The binder covers a mostly helical surface of an ANTAR domain-containing protein from Streptomyces, where aliphatic side chains and a loop proline lie alongside arginines, threonines and a histidine. The binder is an antibody Fv with a heavy chain (HC) and a light chain (LC). Every structure and binding effect described here is predicted by computation, not measured.

Target sequence: MRRATMPHAAQQVTAAASAGDASLVAEVIKLRAENDQLARALSSRAVIDQARGMLMAVAPCSSERAWGLLVDVSQHCNVKLRDVAAALVATTREEELPEQMRRELRRALGRLHDRW

Starting Fv: VH: QVQLVQSGAEVKKPGASVKVSCKASGYTFTDFILHWVRQAPGQGLEWMGYIHPRDGETKYAQNFQDRVTMTRDTSISTAYMELSRLRSDDTAVYYCARDMFPSHRPQPLDYWGQGTTVTVSS VL: DIVMSQSPSSLSASVGDRVTITCKSSQSVEYLGLGLDRLAWYQQKPGKSPKLLIYWGFLRLSGVPDRFSGSGSGTDFTLTISSLQPEDFATYYCQQTKSPVTFGQGTKLEIK

Predicted starting complex, target first:
């Protein structure tokens, strides 16, 4: 029985299945938490992919090398990868990349080009 | 090894046309933009335009737009620059040069041809 | 159209000198706000094709001696030779590739 309750008559119908209903409620809570985690992960992936596309065009370089640039800047700035990507994407809206990220991007590009 | 080898020197009269060739080797010809740059005696470098060899798309400097045609033949990895209605002030060394990275936007030029001297005199 | 102005037009210097050549653009050559300048430096010796030295304002091409360095950003750029050698006698050009391509007029470096 789906739980939708709780008029008086519905309480009587669900009383015999109340242990199963508690299990279903716990499962719904768990699934919602998983859905929220997946939604946040997808949002983070979108901005990172946008930043990779920018670096592929600007450097220019392959998608794998663009990923390496993002990781390199993130590690040297001690900033989350998503936040580096968001700062990069923000430059398409006439924002400037933060000074530390600009320095580390220039250094990362130097390291990338030395290996060519 | 990347090489750009240009055709030999030309002597032309005013009003004629000249077509300079640039044969590429040692890389994937269709991946890199090729530029043409000239230099009159005692003068600086003057950008004339580029061609993207994959699709033949060109961009010309405004000063040359009426008189220059850039083409290529991908089967022999060769680019061409033709300049028409020559004048005495078109006397120069003409270079082809390659972008350092494969891109649809101009890049720095890391390989240059040896240059082709074109002399325009009556 | 971005105009590139070099200074000085020519100079003479002795072996071992520190030499500085400047290049100014009429508008920023920075691509987006990324700190990546579409600025290159070339060396040309008499009778020879130009050679790329520095790209993106500061990156030295492989094989270029480390006495050559590039600095600056936006509209103001500098090529520095930290200890001039006899083989550095040449003309030097800056170049922008942001919109679409322009060279500076050149700086002729003569060794005393």
């Amino acid at each position: 029985m789906r739980r939708a309750t709780m008029p008086h008559a519905a309480q009587q119908v669900t009383a015999a299945a109340s242990a199963g209903d508690a299990s279903l409620v716990a499962e719904v809570i768990k699934l919602r938490a998983e859905n929220d985690q997946l939604a946040r992960a997808l949002s983070s992936r979108a901005v990172i992919d946008q930043a990779r596309g920018m670096l592929m065009a600007v450097a220019p370089c392959s998608s794998e090398r663009a990923w390496g640039l993002l990781v390199d800047v993130s590690q040297h700035c001690n900033v989350k990868l998503r936040d580096v990507a968001a700062a990069l994407v923000a430059t398409t809206r006439e924002e400037e990349l933060p000074e530390q990220m600009r320095r580390e991007l220039r250094r990362a590009l130097g390291r990338l080009h030395d290996r060519w | 090894q990347v090489q750009l080898v240009q055709s030999g020197a030309e002597v032309k009269k005013p009003g004629a046309s000249v077509k300079v060739s640039c044969k590429a080797s040692g890389y994937t010809f269709t991946d890199f933009i090729l530029h043409w740059v000239r230099q009159a005696p005692g003068q600086g470098l003057e950008w004339m335009g580029y061609i993207h060899p994959r699709d033949g798309e060109t961009k010309y400097a405004q000063n040359f737009q009426d008189r220059v045609t850039m083409t290529r033949d991908t089967s022999i990895s060769t680019a061409y620059m033709e300049l028409s209605r020559l004048r005495s002030d078109d006397t120069a060394v003409y270079y082809c040069a390659r972008d350092m990275f494969p891109s649809h936007r101009p890049q720095p030029l890391d390989y240059w041809g040896q240059g082709t001297t074109v002399t325009v005199s009556s | 159209d971005i105009v590139m102005s070099q200074s000085p037009s020519s100079l003479s210097a002795s072996v071992g000198d520190r030499v500085t050549i400047t290049c100014k653009s009429s508008q920023s050559v920075e691509y987006l706000g990324l700190g990546l300048d579409r600025l290159a430096w070339y060396q040309q010796k008499p009778g020879k094709s130009p050679k790329l030295l520095i790209y993106w304002g500061f990156l030295r091409l492989s094989g270029v001696p480390d006495r050559f360095s590039g600095s600056g950003s936006g509209t103001d750029f500098t090529l520095t030779i930290s200890s001039l050698q006899p083989e550095d006698f040449a003309t030097y050009y800056c170049q922008q590739t942001k919109s679409p391509v322009t060279f500076g007029q050149g700086t002729k470096l003569e060794i005393k």

Numbering runs sequentially along each chain and follows no antibody scheme. Binder residues carry HC or LC, and unprefixed residues belong to the target. Each candidate is built on the template, the best design so far, which is initially the starting Fv.

## Candidate 1

HC p.Phe101Leu, HC p.Gln107Tyr and LC p.Glu30Asp together move predicted binding downward. In the template, HC Phe101 of CDR-H3 rests against Pro60, His113 and Trp116, HC Gln107 grazes Pro60, and LC Glu30 of CDR-L1 forms a salt bridge with Arg102.

The candidate cannot be placed reliably on the target, so its new contacts are unknown. Loss of the aromatic ring could matter, but the replacements cannot be judged separately. The template stays.

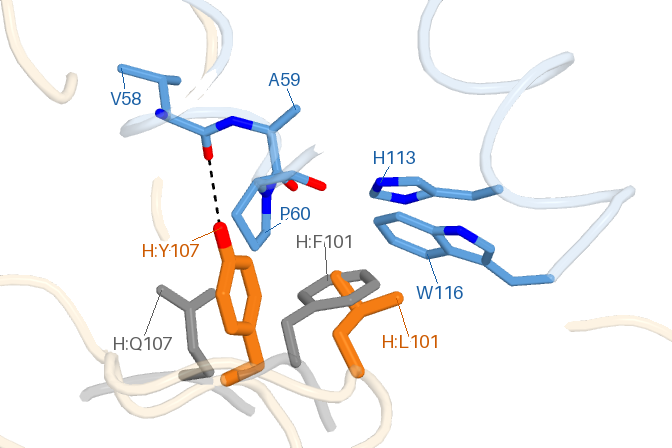
HC p.Phe101Leu and HC p.Gln107Tyr near Pro60, His113 and Trp116, with old side chains gray, new ones orange and target residues blue. These views use one predicted model apiece and draw its polar contacts as dashes; the discussion ignores those that don't recur across predictions.

## Candidate 2

Following LC p.Gly33Glu, the complex is predicted to be less stable. LC Gly33, in CDR-L1, makes a backbone-to-backbone hydrogen bond with Leu97, while the glutamate version has no dependable binding geometry. Glycine may permit a close approach or loop shape that a side chain obstructs, and the nearby Glu94, Glu95 and Glu96 could also repel an acid. The replacement is dropped.

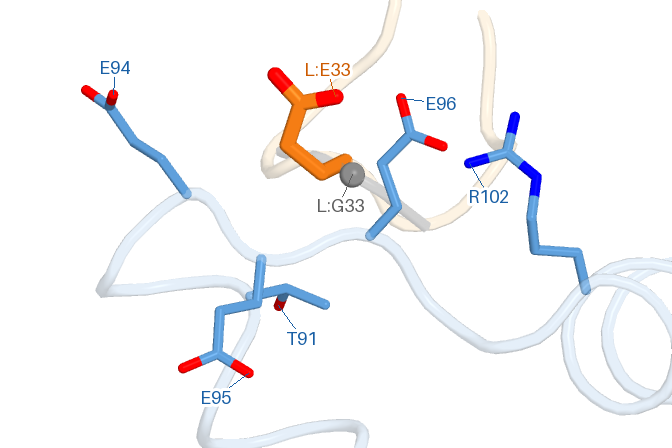
LC p.Gly33Glu with target Thr91, Glu94, Glu95, Glu96 and Arg102.

## Candidate 3

Should LC p.Leu34Asp, LC p.Tyr55Gln and LC p.Trp56Gly be adopted, the target is expected to be held far more weakly. In the template, LC Leu34 of CDR-L1 lies against Val58 and Thr91. The framework residue LC Tyr55 leans on His113 and hydrogen-bonds to it, and LC Trp56 of CDR-L2 covers Ala59, Pro60, Leu109 and His113.

No trustworthy complex emerges. Putting a charge on a nonpolar patch while removing aromatic rings plausibly undermines the packing, though each replacement's share is unknown. None is kept.

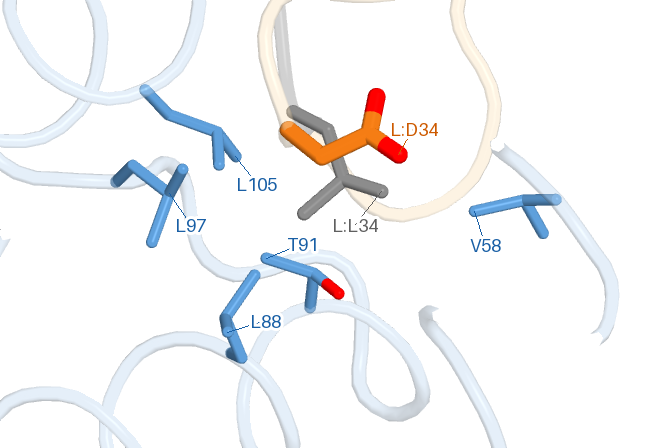
LC p.Leu34Asp with target Val58, Leu88, Thr91, Leu97 and Leu105.

## Candidate 4

HC p.Met100Leu moves predicted binding in no clear direction. Neither side chain at this CDR-H3 position keeps up contact with the target, which fits a neutral exchange between hydrophobic residues of similar size. The template retains methionine.

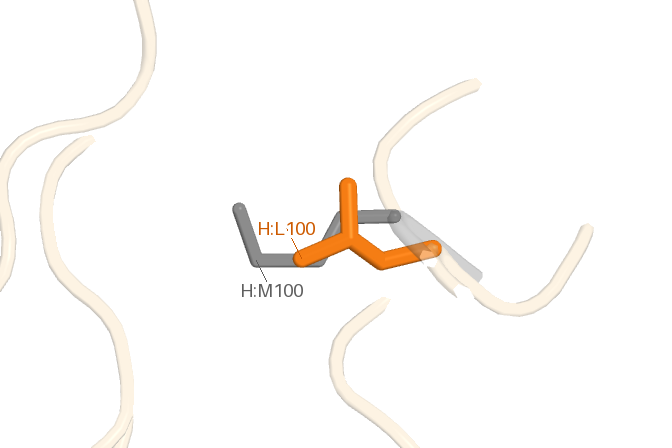
HC p.Met100Leu, with no target residue close enough to draw.

## Candidate 5

Following LC p.Tyr31Ile, the modelled complex is more stable. This CDR-L1 position sits against Val58 both before and after, so the contacts alone do not explain the gain. A compact, branched aliphatic group may fit the valine better than a large ring with a polar tip. This candidate becomes the template.

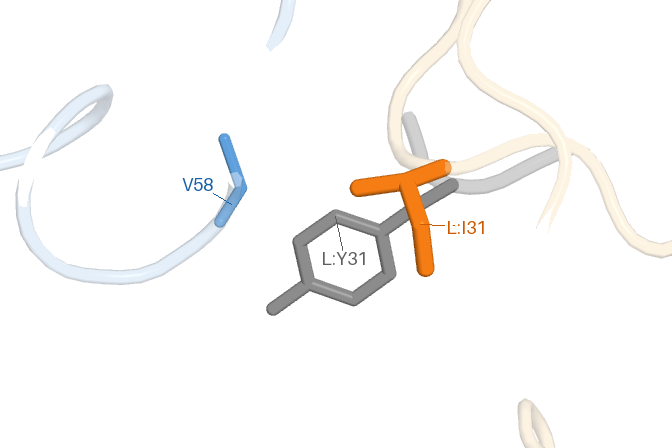
LC p.Tyr31Ile beside target Val58.

## Candidate 6

Should HC p.Gln107His, LC p.Leu36Ile and LC p.Arg38Tyr be adopted, the target is predicted to be held more tightly. HC His107 lies against Pro60, as the glutamine does in the current template. In CDR-L1, LC Ile36 keeps the leucine's contact with Leu109 but gives up Leu105. LC Tyr38 preserves the arginine's hydrogen bond to the Val58 backbone and adds packing against that residue.

Elsewhere, LC Leu32 meets Thr91 and LC Arg60 gains a backbone hydrogen bond to His113, while LC Gly33 loses its bond to Leu97 and LC Trp56 leaves His113. Tyrosine seems well suited to a site that offers both a backbone partner and a nonpolar surface, but its contribution is not isolated. All three replacements enter the template.

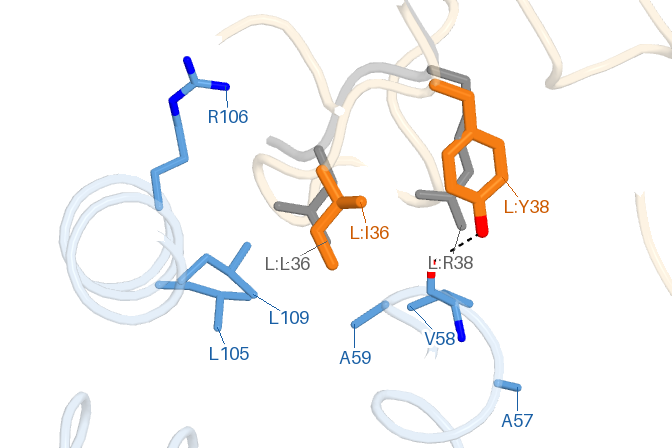
LC p.Leu36Ile and LC p.Arg38Tyr with target Val58, Ala59, Leu105 and Leu109.

## Candidate 7

LC p.Gly33Ile, LC p.Ile36Leu and LC p.Phe58Trp send predicted binding sharply downward. LC Gly33 only skims Leu97 and Arg102, whereas LC Ile33 presses against Glu94 and Glu96, unpromising partners for a hydrocarbon. The restored LC Leu36 still meets Leu109, and LC Trp58 in CDR-L2 lies against Arg106 as the phenylalanine does.

HC Phe101 and LC Trp56 gain contact with His113. However, LC Leu32 leaves Thr91, LC Asp37 loses its salt bridge to Arg106, and LC Tyr38 loses its hydrogen bond to Val58. The pattern suggests that added bulk displaces CDR-L1. The template is unchanged.

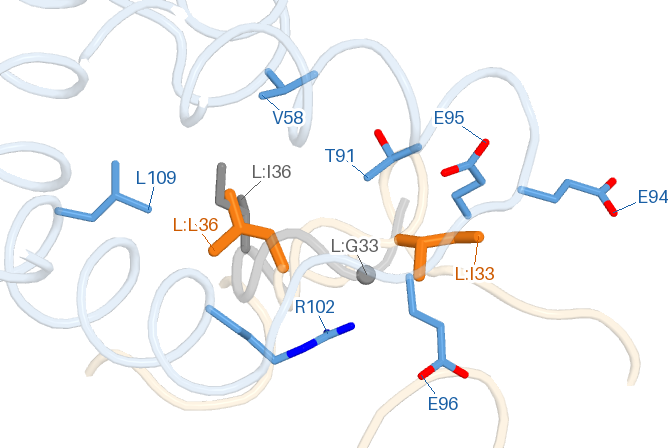
LC p.Gly33Ile and LC p.Ile36Leu with target Val58, Glu94, Glu96, Arg102 and Leu109.

## Candidate 8

Following LC p.Thr97Ser, the complex is computed to be about equally stable. This CDR-L3 position has no lasting contact with the target in either form, so the missing methyl group probably matters little. Threonine stays.

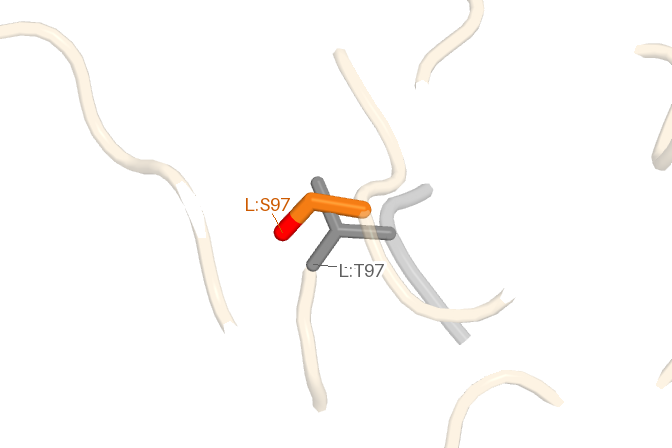
LC p.Thr97Ser, with no target residue near enough to appear.

## Candidate 9

Should LC p.Trp56Val be adopted, the target is expected to be held about as tightly. LC Trp56 rests on Ala59 in the template, while valine only brushes Ala59 and Leu109. LC Leu34 meanwhile gains packing against Met54 and Leu105, which may offset the lost ring. A large aromatic appears dispensable here, but the replacement brings no clear gain and is not carried forward.

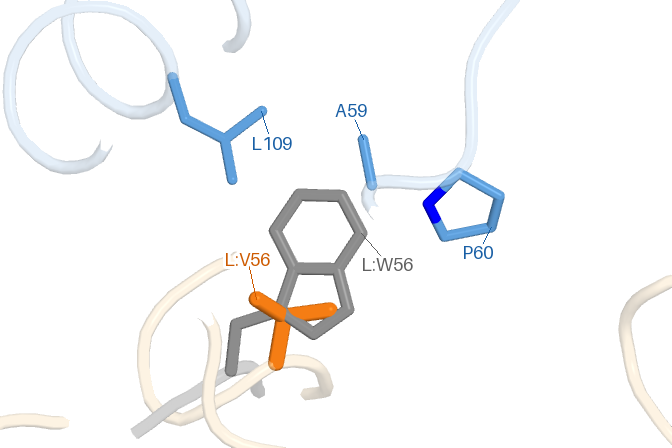
LC p.Trp56Val with target Ala59, Pro60 and Leu109.

## Candidate 10

LC p.Ile36Met leaves predicted binding roughly level. Methionine meets Leu109 just as isoleucine does, consistent with a site that accepts different hydrophobic shapes.

Around it, LC Gly33 regains its backbone bond to Leu97 and LC Leu59 reaches Gly110, while HC His107 leaves Pro60. The salt bridges from LC Glu30 to Arg102 and from LC Asp37 to Arg106 disappear, and LC Glu30 approaches the like-charged Glu96. Either these shifts cancel or they carry little weight. The template keeps isoleucine.

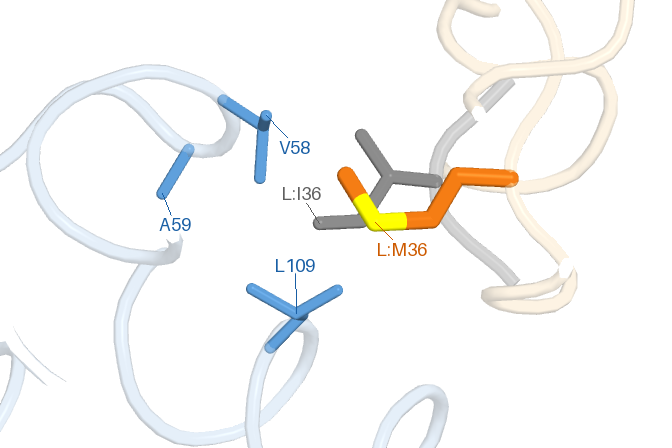
LC p.Ile36Met with target Val58, Ala59 and Leu109.

## Candidate 11

Following LC p.Ile31Gln, LC p.Gly33Tyr and LC p.Leu34Tyr, the predicted complex is far less stable. The template sets LC Ile31 against Val58 and LC Leu34 against Thr91, with LC Gly33 just reaching Leu97 and Arg102. The candidate's placement is too uncertain to give contacts. A polar amide beside Val58 and bulky rings in a close-fitting loop are both plausible causes. All three replacements are discarded.

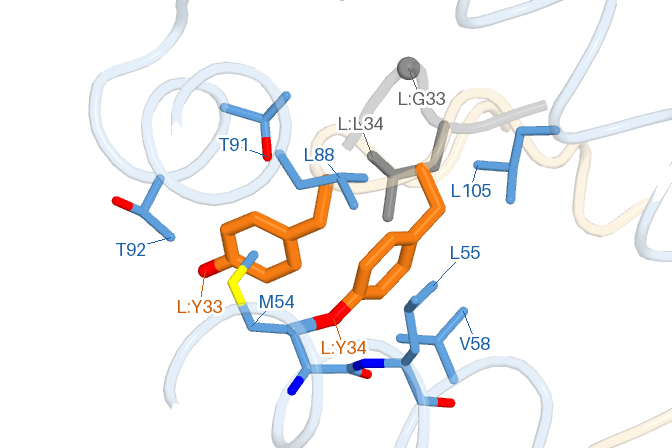
LC p.Leu34Tyr and LC p.Gly33Tyr with target Met54, Val58, Leu88, Thr91 and Leu105.

## Candidate 12

Should HC p.Met100Ile, HC p.Phe101Leu and LC p.Tyr38Ser be adopted, the predicted hold on the target is much weaker. HC position 100 still makes no steady contact, and HC Leu101 keeps the phenylalanine's contact with Pro60 while adding Trp116. LC Ser38 retains neither the tyrosine's hydrogen bond nor its packing at Val58. LC Leu32 also leaves Thr91, and LC Tyr55 stops packing against His113.

Serine has a hydroxyl but is probably too short to deliver it to the target backbone. That is the most visible explanation, although the HC replacements may contribute. The template stands.

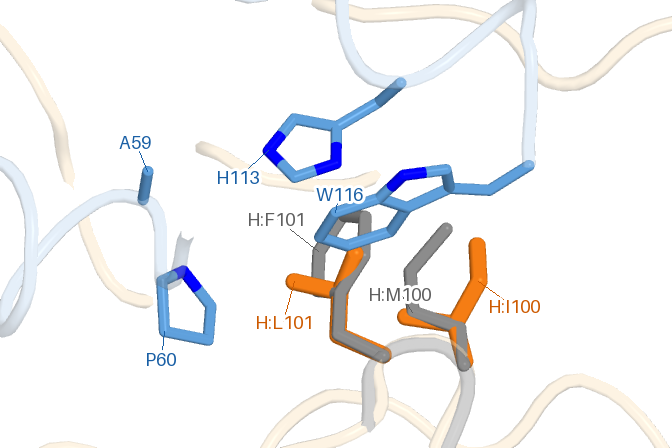
HC p.Phe101Leu and HC p.Met100Ile near target Pro60, His113 and Trp116, with the old binder laid onto the new pose.

## Candidate 13

LC p.Phe58Gln shifts predicted binding downward. Both side chains lie against Arg106, but a flat ring probably supports the arginine better than a flexible amide. In keeping with this, Arg106 loses its salt bridge with LC Asp37, although candidate 10 tolerates that loss. LC Leu32 also parts from Thr91 and LC Arg60 loses its bond to His113, while HC Phe101 gains contact with that histidine. Phenylalanine is retained.

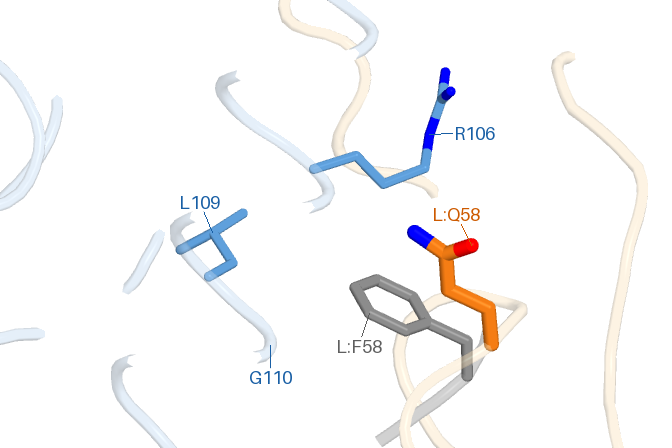
LC p.Phe58Gln with target Arg106, Leu109 and Gly110.

## Candidate 14

Following HC p.Phe32His, HC p.Pro108Gly and LC p.Glu30Asp, the complex is predicted to be more stable. HC position 32 in CDR-H1 and HC position 108 in CDR-H3 have no persistent target contact before or after. The shorter LC Asp30 gives up the salt bridge to Arg102, and HC Ser103 newly settles against Pro60.

Exchanging proline for glycine may let CDR-H3 adjust, but the contacts do not establish the source of the gain. LC p.Glu30Asp also appears in the unsuccessful candidate 1, so its own effect is unresolved. All three replacements join the template.

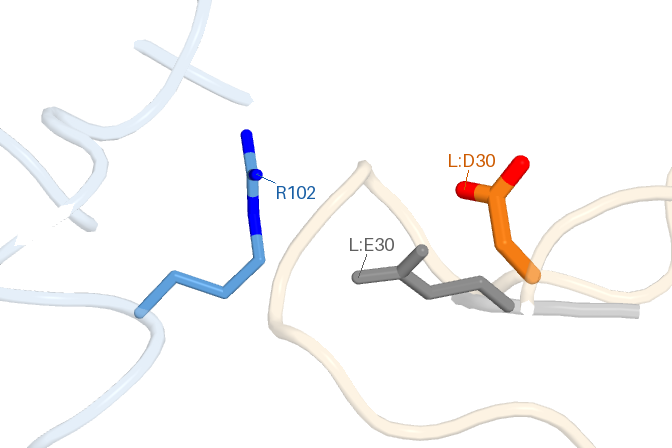
LC p.Glu30Asp with target Arg102.

## Candidate 15

Should LC p.Ile31Glu, LC p.Gly33Ala and LC p.Phe58Ile be adopted, the target is expected to be held far more weakly. In the template, LC Ile31 meets Val58, LC Gly33 lightly contacts Leu97 and Arg102, and LC Phe58 lies along Arg106. The candidate yields no reliable arrangement to inspect. Charge beside the valine, a side chain in place of glycine and loss of the ring could each contribute. None is adopted.

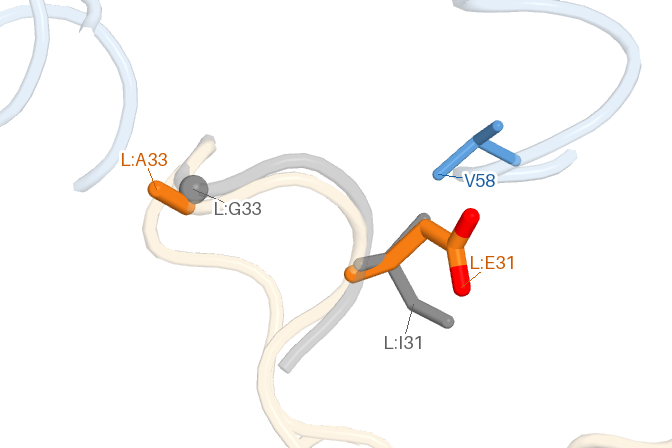
LC p.Gly33Ala and LC p.Ile31Glu with target Val58.

## The resulting design

Candidate 14 is the best overall. It carries HC p.Phe32His, HC p.Gln107His, HC p.Pro108Gly, LC p.Glu30Asp, LC p.Tyr31Ile, LC p.Leu36Ile and LC p.Arg38Tyr. Its predicted binding is far better than that of the starting Fv, and its interface is modelled with moderate confidence.

Final Fv: VH: QVQLVQSGAEVKKPGASVKVSCKASGYTFTDHILHWVRQAPGQGLEWMGYIHPRDGETKYAQNFQDRVTMTRDTSISTAYMELSRLRSDDTAVYYCARDMFPSHRPHGLDYWGQGTTVTVSS VL: DIVMSQSPSSLSASVGDRVTITCKSSQSVDILGLGIDYLAWYQQKPGKSPKLLIYWGFLRLSGVPDRFSGSGSGTDFTLTISSLQPEDFATYYCQQTKSPVTFGQGTKLEIK

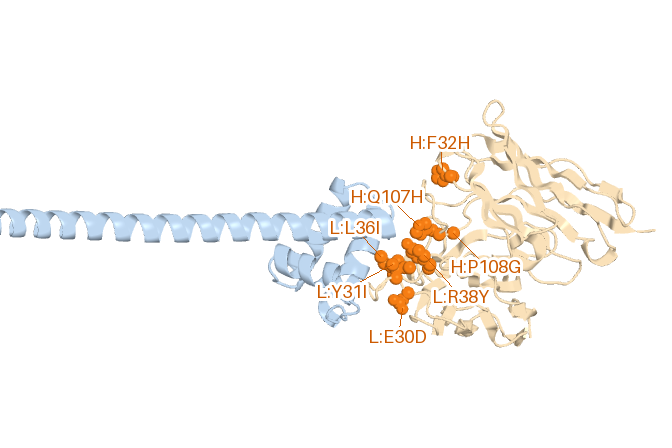
The final complex, with the target pale blue, the binder pale orange and side chains that differ from the start as orange spheres.

## What the target wants

The predictions favor a largely hydrophobic CDR-L1 over Val58, Thr91 and Leu109. LC Ile31, the only improvement shown in isolation, meets Val58, and LC Leu32 and LC Leu34 cover Thr91. LC position 36 accepts isoleucine or methionine against Leu109, while LC Tyr38 has the length to hydrogen-bond to the Val58 backbone.

Around this patch, the favored design holds Arg106 with the ring of LC Phe58 and the backbone of LC Gly35, and His113 with LC Tyr55 and LC Arg60. HC Phe101, HC Ser103 and HC His107 gather around Pro60. LC position 56 tolerates the smaller valine, and the salt bridge to Arg102 appears optional.

The predictions disfavor glutamate at LC position 33 and glutamine at LC position 58, and every candidate that replaces that glycine or that phenylalanine fares worse. With less certainty, because the replacements come in groups, they also argue against polar or charged residues at LC position 31, aspartate or tyrosine at LC position 34, a short side chain at LC position 38 and leucine at HC position 101.